The target is a Mur ligase C-terminal domain-containing protein from a Flavobacteriales bacterium: MRATIQSIEKALDNKLVSARKENLQRLADIEHRLEFVATVDGVEYINDAKSTDVNSTWYSLDCLEGPVIWIASSCQFEEDYALLKEVDISNVKALIVLGEAKDEFVRRFDGRIELVTKVNTLTEAVSHAMIGSDKGDMVLFSPACSDYQNFRHYKEAGQQFRKAVREVQLINR

The starting binder is a nanobody (VHH): QVQLQESGGGLVQAGGSLRLSCAVSGITVSDYTMYWYRQAPGKQRELVAIILKSGRTKYADSAKGRFTISRDNTKNTVYLQMDNLKPEDTAVYYCNAQDAVDDYWGQGTQVTVSS

Modelled complex:
Amino acid sequence: MRATIQSIEKALDNKLVSARKENLQRLADIEHRLEFVATVDGVEYINDAKSTDVNSTWYSLDCLEGPVIWIASSCQFEEDYALLKEVDISNVKALIVLGEAKDEFVRRFDGRIELVTKVNTLTEAVSHAMIGSDKGDMVLFSPACSDYQNFRHYKEAGQQFRKAVREVQLINR
Amino acid sequence: QVQLQESGGGLVQAGGSLRLSCAVSGITVSDYTMYWYRQAPGKQRELVAIILKSGRTKYADSAKGRFTISRDNTKNTVYLQMDNLKPEDTAVYYCNAQDAVDDYWGQGTQVTVSS
């Protein structure tokens, strides 16, 4: 039993989570991997566009200790979403899905996340995240899926996220 | 079938007030997150206000302190009270209902704020 069991075991070990948080400072040098982008009105914006599978996004969510507004890409495969059913997402207060997602994916969050919404662009996603956030929240762009088809697509997604954050800063004076 | 019908738009002078209504049939408004969006000519549609299933509300910075979203479950209706209107509030205002899978839109109501 595969990556699912390993992921669950890692989530249940708080010492491993703490060790990963200590490594986050070193990982901050990696573009698009838990990359701090900005703080806007007391809300931190984090670019994790390199997390193009469920395990990588789960690791990222597990490393964050505060309330999280999660921006995800659409995921097409039920197998990938089953891992999220077993993971503690109690710190996720809102899920913003970029693009089309299978109904089965979104339904897994019914009753677990207060706000689940769909948007068409990263600009919309960041705008919704800012409106729905409170001071102390973190906005995490972590796609969980490789719907963008190639390696360079996640870099472009990460650049679009950073640009969207800047645009929201300029509108919100 | 599901219908969202906005009303209450019109022409108003700057500094004035309007109350928009979104009468809903075919679904129960408290089962959905309800949104008000607006779209000015030549601009992208933008989110204005949210009322969650729980009744908690959120507002775009442009609306904070001036607009109030509310819900009347007995009338199955969502409202947007707009006070201290400015010319930049001129737009078509849309009501939107979402849950995990459903996404319903109204036809919109025009709000025009004159200088």
């Amino acid at each position: 039993m595969r990556a699912t069991i390993q992921s669950i075991e890692k989530a249940l070990d708080n010492k491993l989570v703490s060790a990963r948080k200590e490594n986050l400072q070193r990982l901050a040098d990696i573009e698009h991997r838990l990359e701090f982008v900005a703080t806007v009105d007391g809300v931190e914006y984090i670019n994790d566009a390199k997390s193009t599978d469920v395990n990588s996004t789960w690791y990222s969510l597990d490393c964050l200790e505060g309330p999280v507004i999660w921006i995800a890409s659409s995921c097409q495969f039920e197998e990938d979403y089953a891992l999220l059913k077993e993971v503690d997402i109690s710190n996720v207060k809102a899920l913003i899905v970029l693009g089309e997602a299978k109904d089965e994916f979104v339904r897994r969050f019914d009753g677990r996340i207060e706000l689940v919404t769909k948007v068409n662009t990263l600009t919309e996603a960041v705008s919704h995240a800012m409106i729905g956030s409170d001071k102390g929240d973190m906005v995490l762009f972590s796609p969980a899926c490789s719907d963008y088809q190639n390696f360079r697509h996640y870099k472009e997604a990460g650049q679009q996220f950073r640009k969207a954050v800047r645009e929201v800063q300029l509108i919100n004076r | 079938q599901v219908q969202l019908q906005e009303s209450g738009g019109g022409l108003v002078q700057a500094g004035g007030s309007l109350r928009l209504s979104c009468a809903v049939s075919g679904i129960t408004v408290s089962d959905y997150t309800m949104y008000w969006y607006r779209q000015a000519p030549g601009k992208q549609r933008e989110l204005v206000a949210i009322i969650l299933k729980s009744g908690r509300t959120k507002y775009a910075d442009s609306a904070k302190g001036r607009f109030t979203i509310s819900r009347d479950n007995t009338k199955n209706t969502v409202y947007l009270q707009m006070d201290n209107l400015k010319p930049e509030d001129t737009a078509v205002y849309y009501c939107n209902a979402q849950d995990a899978v459903d996404d319903y839109w109204g036809q919109g109501t025009q709000v025009t704020v004159s200088s």

Residues are numbered sequentially along each chain, without an antibody scheme. The site centres on a target strand running from L115 to K118 and a helix carrying H128, I131 and G132. Nearby loops supply the charged K93, E114 and D134, and the binder's CDR3 reaches toward a helical patch around target V106. All the structures and outcomes here are computed, and none has been checked by experiment. Each candidate is made from, and compared with, the best design so far, called the reference.

## Candidate 1: Y35->H

Binder Y35, in CDR1, hydrogen-bonds to T117 on the target strand. With histidine here, predicted affinity is much lower. H35 only grazes target T117 and H128, and binder Y37 no longer rests against H128. The shorter ring probably cannot span the gap that tyrosine does.

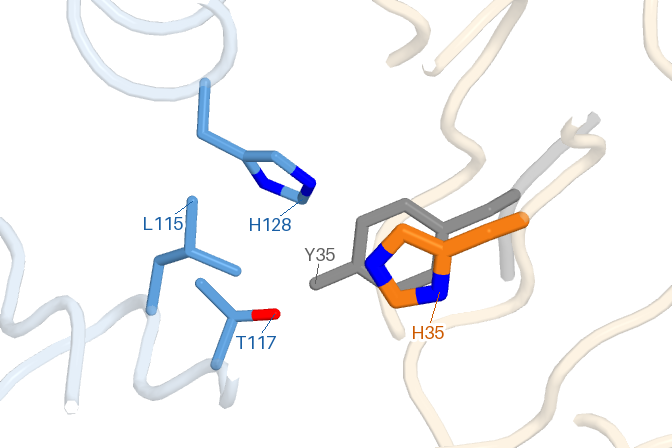
Y35->H near target L115, T117 and H128, with the old side chain gray, the new one orange and target residues blue. Here and below, any dashes link polar atoms that lie close in one sampled model; some don't hold up in repeat predictions, and the text doesn't count them.

## Candidate 2: A100->L

In CDR3, A100 sits against target V106 and D110. The leucine candidate scores below the reference. L100 keeps D110 but trades V106 for target V116, so the extra bulk may shift how the loop sits.

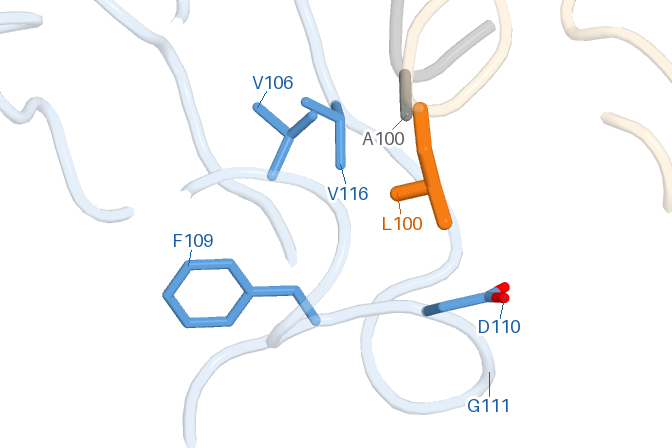
A100->L with target V106, D110 and V116.

## Candidate 3: T33->I

T33 of CDR1 leans on target L115. Isoleucine is predicted to weaken binding. It touches the same leucine, so a more hydrophobic side chain gains no new partner, and the contacts do not explain the loss.

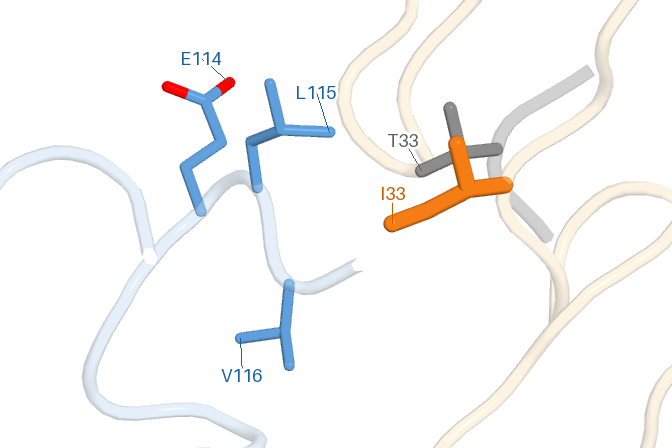
T33->I beside target E114, L115 and V116.

## Candidate 4: R56->F

R56, in CDR2, forms salt bridges with target E114 and D134, while lying near the like charge of target K93. By the model, the phenylalanine candidate is far less likely to bind. It cannot be placed reliably on the target, plausibly because a neutral ring offers nothing to the two carboxylates.

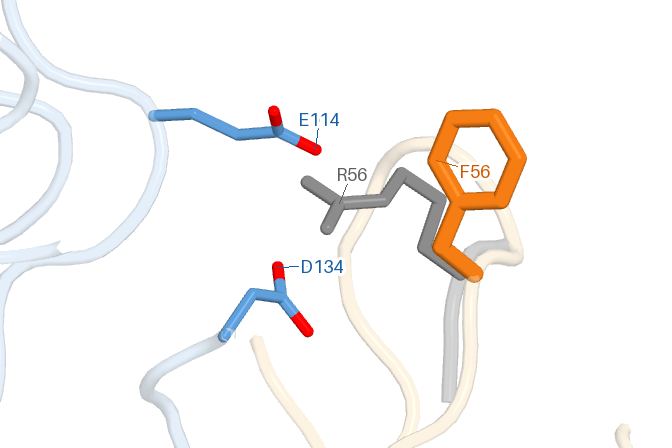
R56->F with target E114 and D134.

## Candidate 5: L52->V

Binder L52, also in CDR2, lies against target E114 and L115. Valine lowers the predicted affinity. It just brushes E114 and loses L115, which suggests that a hydrophobic residue here also needs enough reach.

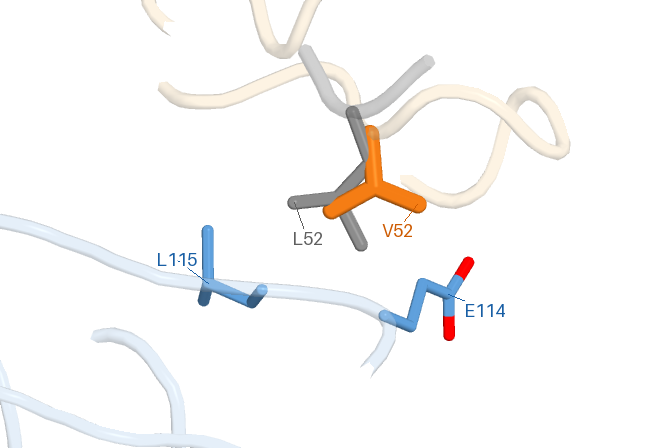
L52->V next to target E114 and L115.

## Candidate 6: I50->M

I50 of CDR2 rests on I131 of the target helix. The methionine candidate scores above the reference and replaces it. M50 makes only light contact with target L115 and I131. Its flexible, unbranched chain may fit more easily between strand and helix, though these contacts alone do not account for the gain.

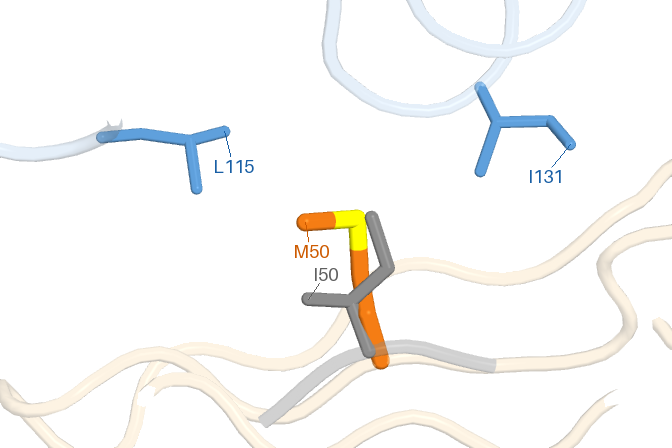
I50->M with target L115 and I131.

## Candidate 7: Y35->D

In the reference, now carrying M50, binder Y35 still hydrogen-bonds to target T117. Aspartate is predicted to weaken binding sharply. D35 finds no lasting partner, and binder R56 loses both its salt bridge to target D134 and its proximity to K93. As with histidine, the side chain seems too short.

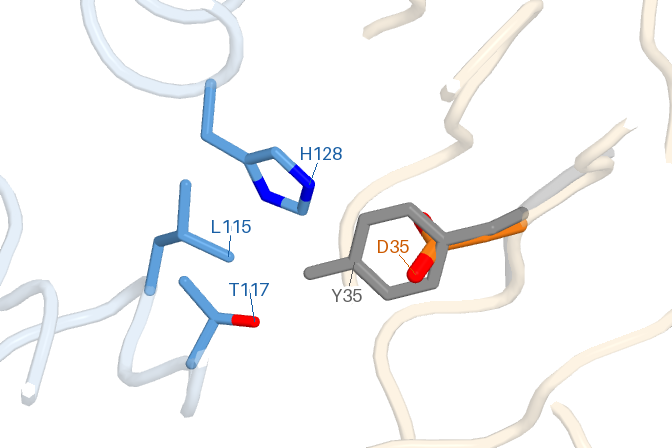
Y35->D near target L115, T117 and H128.

## Candidate 8: T33->H

Histidine replaces the CDR1 threonine that touches target L115. Predicted affinity is lower, even though H33 keeps that contact and adds a hydrogen bond to the backbone of target E114. Accommodating the ring may cost more than the bond returns.

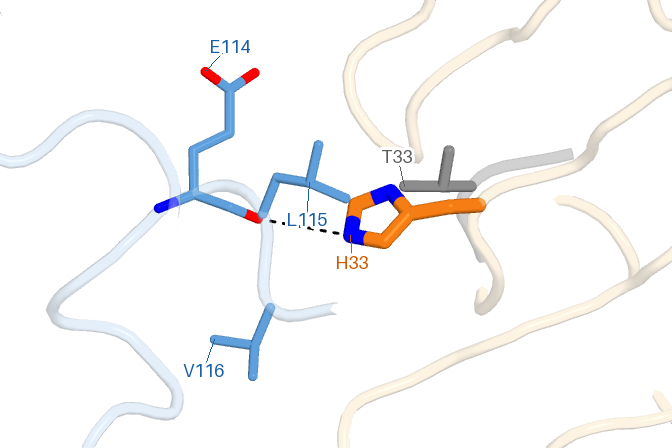
T33->H beside target E114, L115 and V116.

## Candidate 9: R56->Y

In the current reference, binder R56 pairs with target D134 and remains close to K93. The tyrosine candidate scores below it. Y56 holds no stable contact, and binder K58 stops packing against target I131. A new salt bridge between binder R45 and target E124 does not make up the difference. Both aromatic replacements point to the value of arginine's charge.

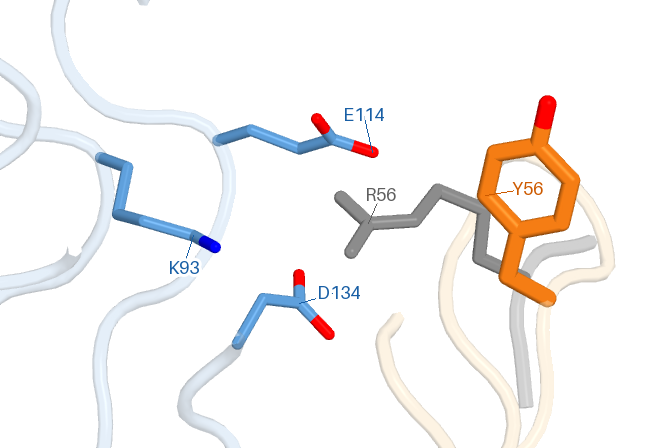
R56->Y with target K93, E114 and D134.

## Candidate 10: K58->Y

K58, in CDR2, lies across target I131 and G132, hydrogen-bonds to the S133 backbone and forms a salt bridge with D134. Tyrosine is predicted to strengthen binding, and it joins M50 in the reference. Y58 packs against target I131, G132 and D134 and hydrogen-bonds to D134. A flat ring probably covers the surface at the glycine better, while the hydroxyl preserves a polar link to the aspartate.

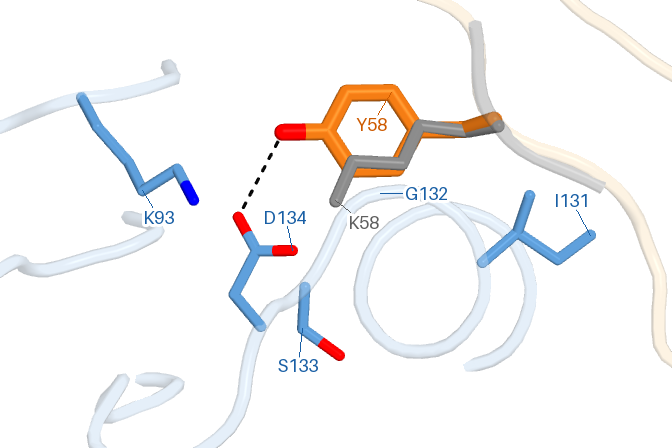
K58->Y with target I131, G132, S133 and D134.

## Candidate 11: Q98->W

Q98 of CDR3 now hydrogen-bonds to the backbone of target K118. With tryptophan, the candidate scores far below the reference. No dependable bound arrangement emerges, so I can only infer that the rigid indole is too bulky beside the strand.

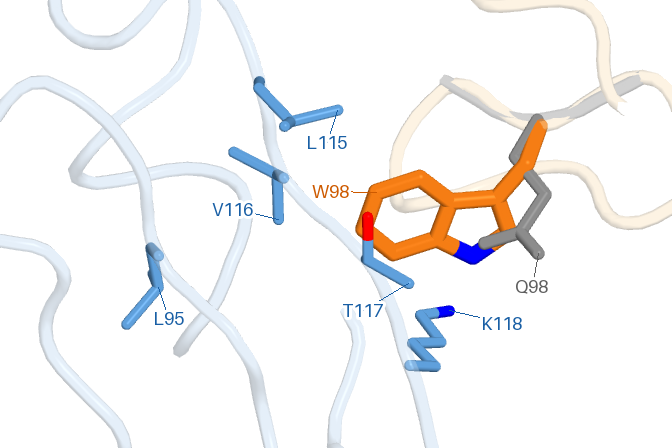
Q98->W laid onto the earlier design's pose, with target V116, T117 and K118.

## Candidate 12: Y58->W

Binder Y58 covers target I131 and G132 and hydrogen-bonds to D134. Tryptophan makes binding much less likely, by the model, and leaves the binder's placement uncertain. The larger ring may not fit, and it lacks tyrosine's hydroxyl.

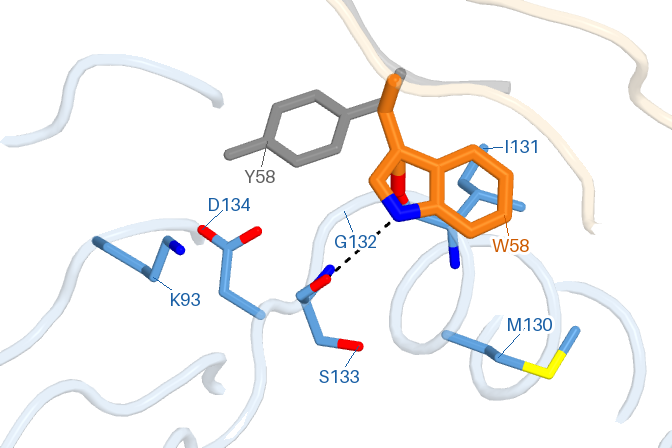
Y58->W among target K93, I131, G132 and D134.

## Candidate 13: Y58->H

The same tyrosine, with its contacts to target I131, G132 and D134, becomes histidine. Predicted affinity falls. H58 still lies on I131 and G132 and hydrogen-bonds to the I131 backbone, but it loses D134. Of the residues tried, tyrosine seems to combine packing and polar reach best.

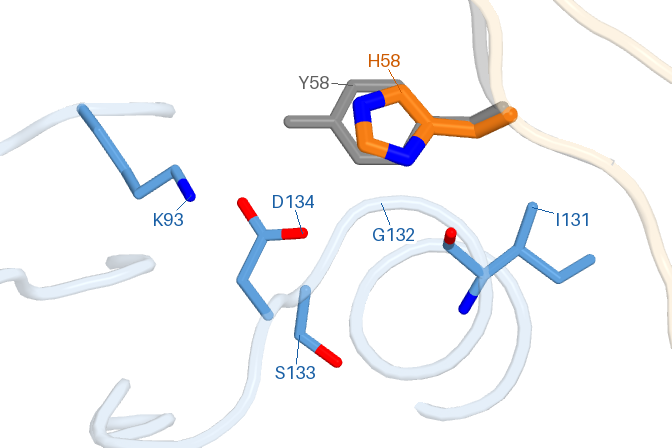
Y58->H with target I131, G132 and D134.

## Candidate 14: V101->I

V101, in CDR3, touches target R107, and its backbone hydrogen-bonds to target K118. The isoleucine candidate scores about level with the reference, so valine stays. I101 keeps both contacts and adds target D103, while binder A100 picks up target V116. Extra packing here apparently counts for little.

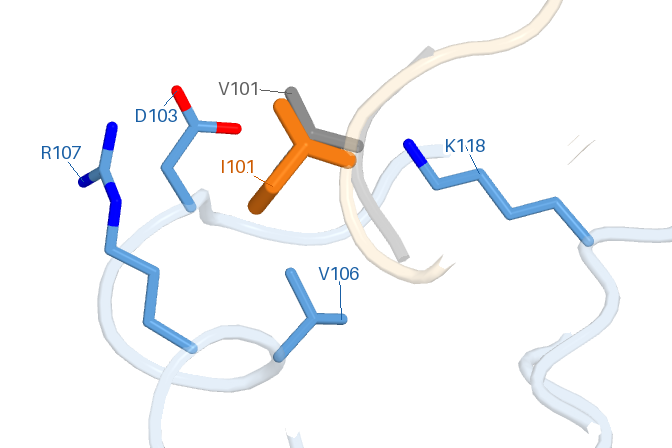
V101->I with target D103, V106, R107 and K118.

## Candidate 15: T33->E

This mutation puts a carboxylate where binder T33 meets target L115. It is predicted to weaken binding. E33 retains L115, and binder L52 and V101 gain contacts with target L115 and D103 respectively, so the contacts offer no clear cause. All three replacements are larger than threonine, which hints at limited room.

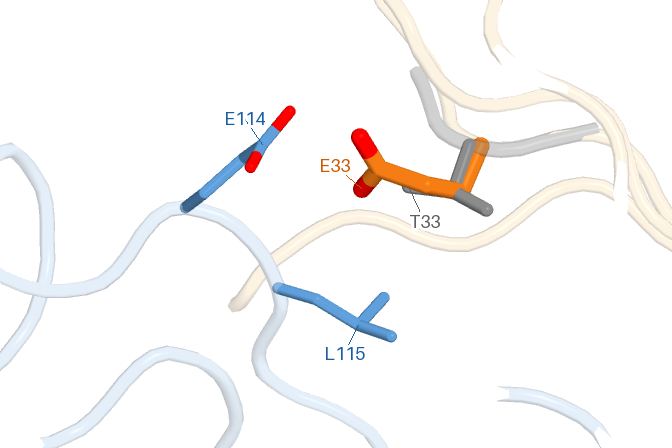
T33->E beside target E114 and L115.

## Candidate 16: Y59->F

Y59 of CDR2 only skims target I131. Removing its hydroxyl leaves predicted affinity essentially unchanged, and the mutation is not kept. F59 touches I131 just as lightly, and binder V101 gains a contact with target D103. The hydroxyl seems to matter little to the interface.

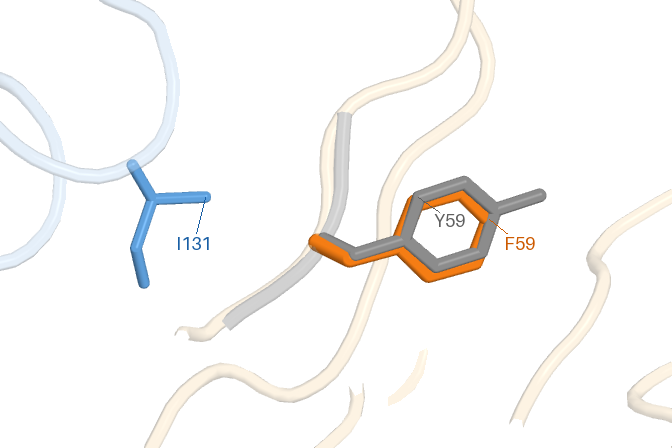
Y59->F near target I131.

## Candidate 17: Q98->R

Arginine replaces the CDR3 glutamine that hydrogen-bonds to the target K118 backbone. Predicted affinity is higher, and this candidate becomes the reference. R98 keeps that bond and adds a salt bridge to target E124. Target H128 exchanges its hydrogen bond with binder Y37 for one with Y35 and gains packing from M50, while binder L52 settles against target L115. The new charge pair is the likely benefit, reached by a slender chain that can bend where tryptophan cannot.

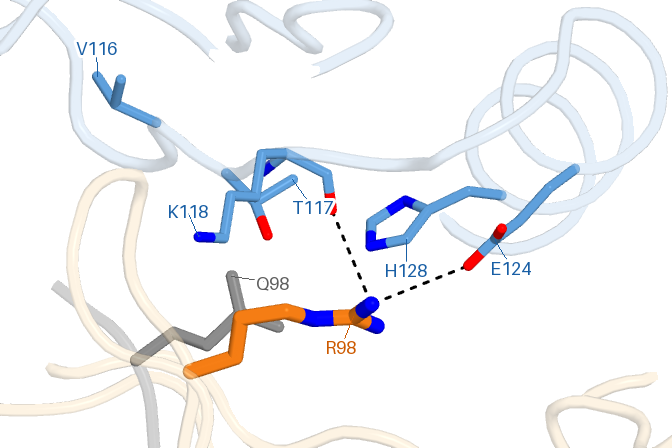
Q98->R with target T117, K118, E124 and H128.

## Candidate 18: L52->D

Binder L52 lies against target E114 and L115 in the new reference. The aspartate candidate scores far below it and has no trustworthy position on the target. Like valine, aspartate probably gives up packing, and it would also place a negative charge next to E114.

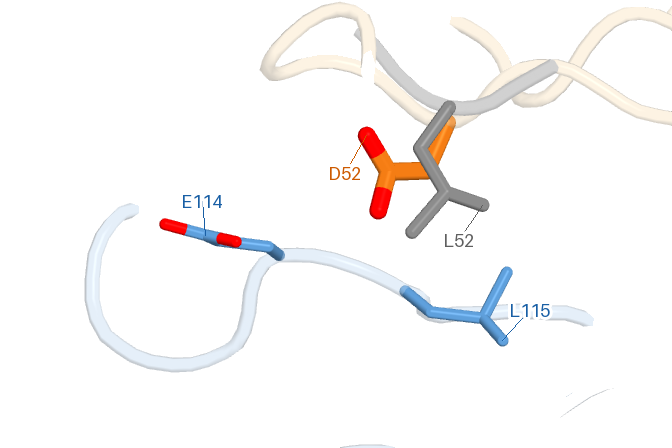
L52->D next to target E114 and L115.

## What the predictions favor

The best design carries I50->M + K58->Y + Q98->R and scores far above the start, with a confidently predicted interface.

Its sequence is: QVQLQESGGGLVQAGGSLRLSCAVSGITVSDYTMYWYRQAPGKQRELVAMILKSGRTYYADSAKGRFTISRDNTKNTVYLQMDNLKPEDTAVYYCNARDAVDDYWGQGTQVTVSS

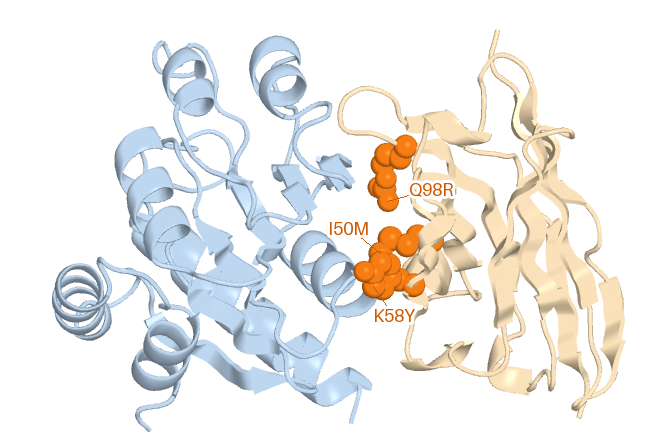
The final complex, with the target pale blue, the binder pale orange and the side chains that differ from the start as orange spheres.

The predictions favor a binder that covers target L115, H128 and I131 and offers polar partners to the acidic residues around them. In the centre, that means a long, hydrogen-bonding tyrosine at binder position 35, a flexible methionine at 50 and a leucine at 52. Framework L47 and A60 also pack here, though neither is varied. Around this core, the model prefers arginine at 56 and tyrosine at 58, both engaging target D134, and arginine at 98 to link the target's K118 backbone with E124.

Small residues are favored at binder positions 33 and 100, while the conservative mutations at 59 and 101 make little difference. The predictions argue against shortening 35 or 52, especially to aspartate, against aromatic rings at 56, and against tryptophan at 58 or 98. An added contact is no guarantee of higher predicted affinity, since the side chain's length, shape and charge also have to suit its place.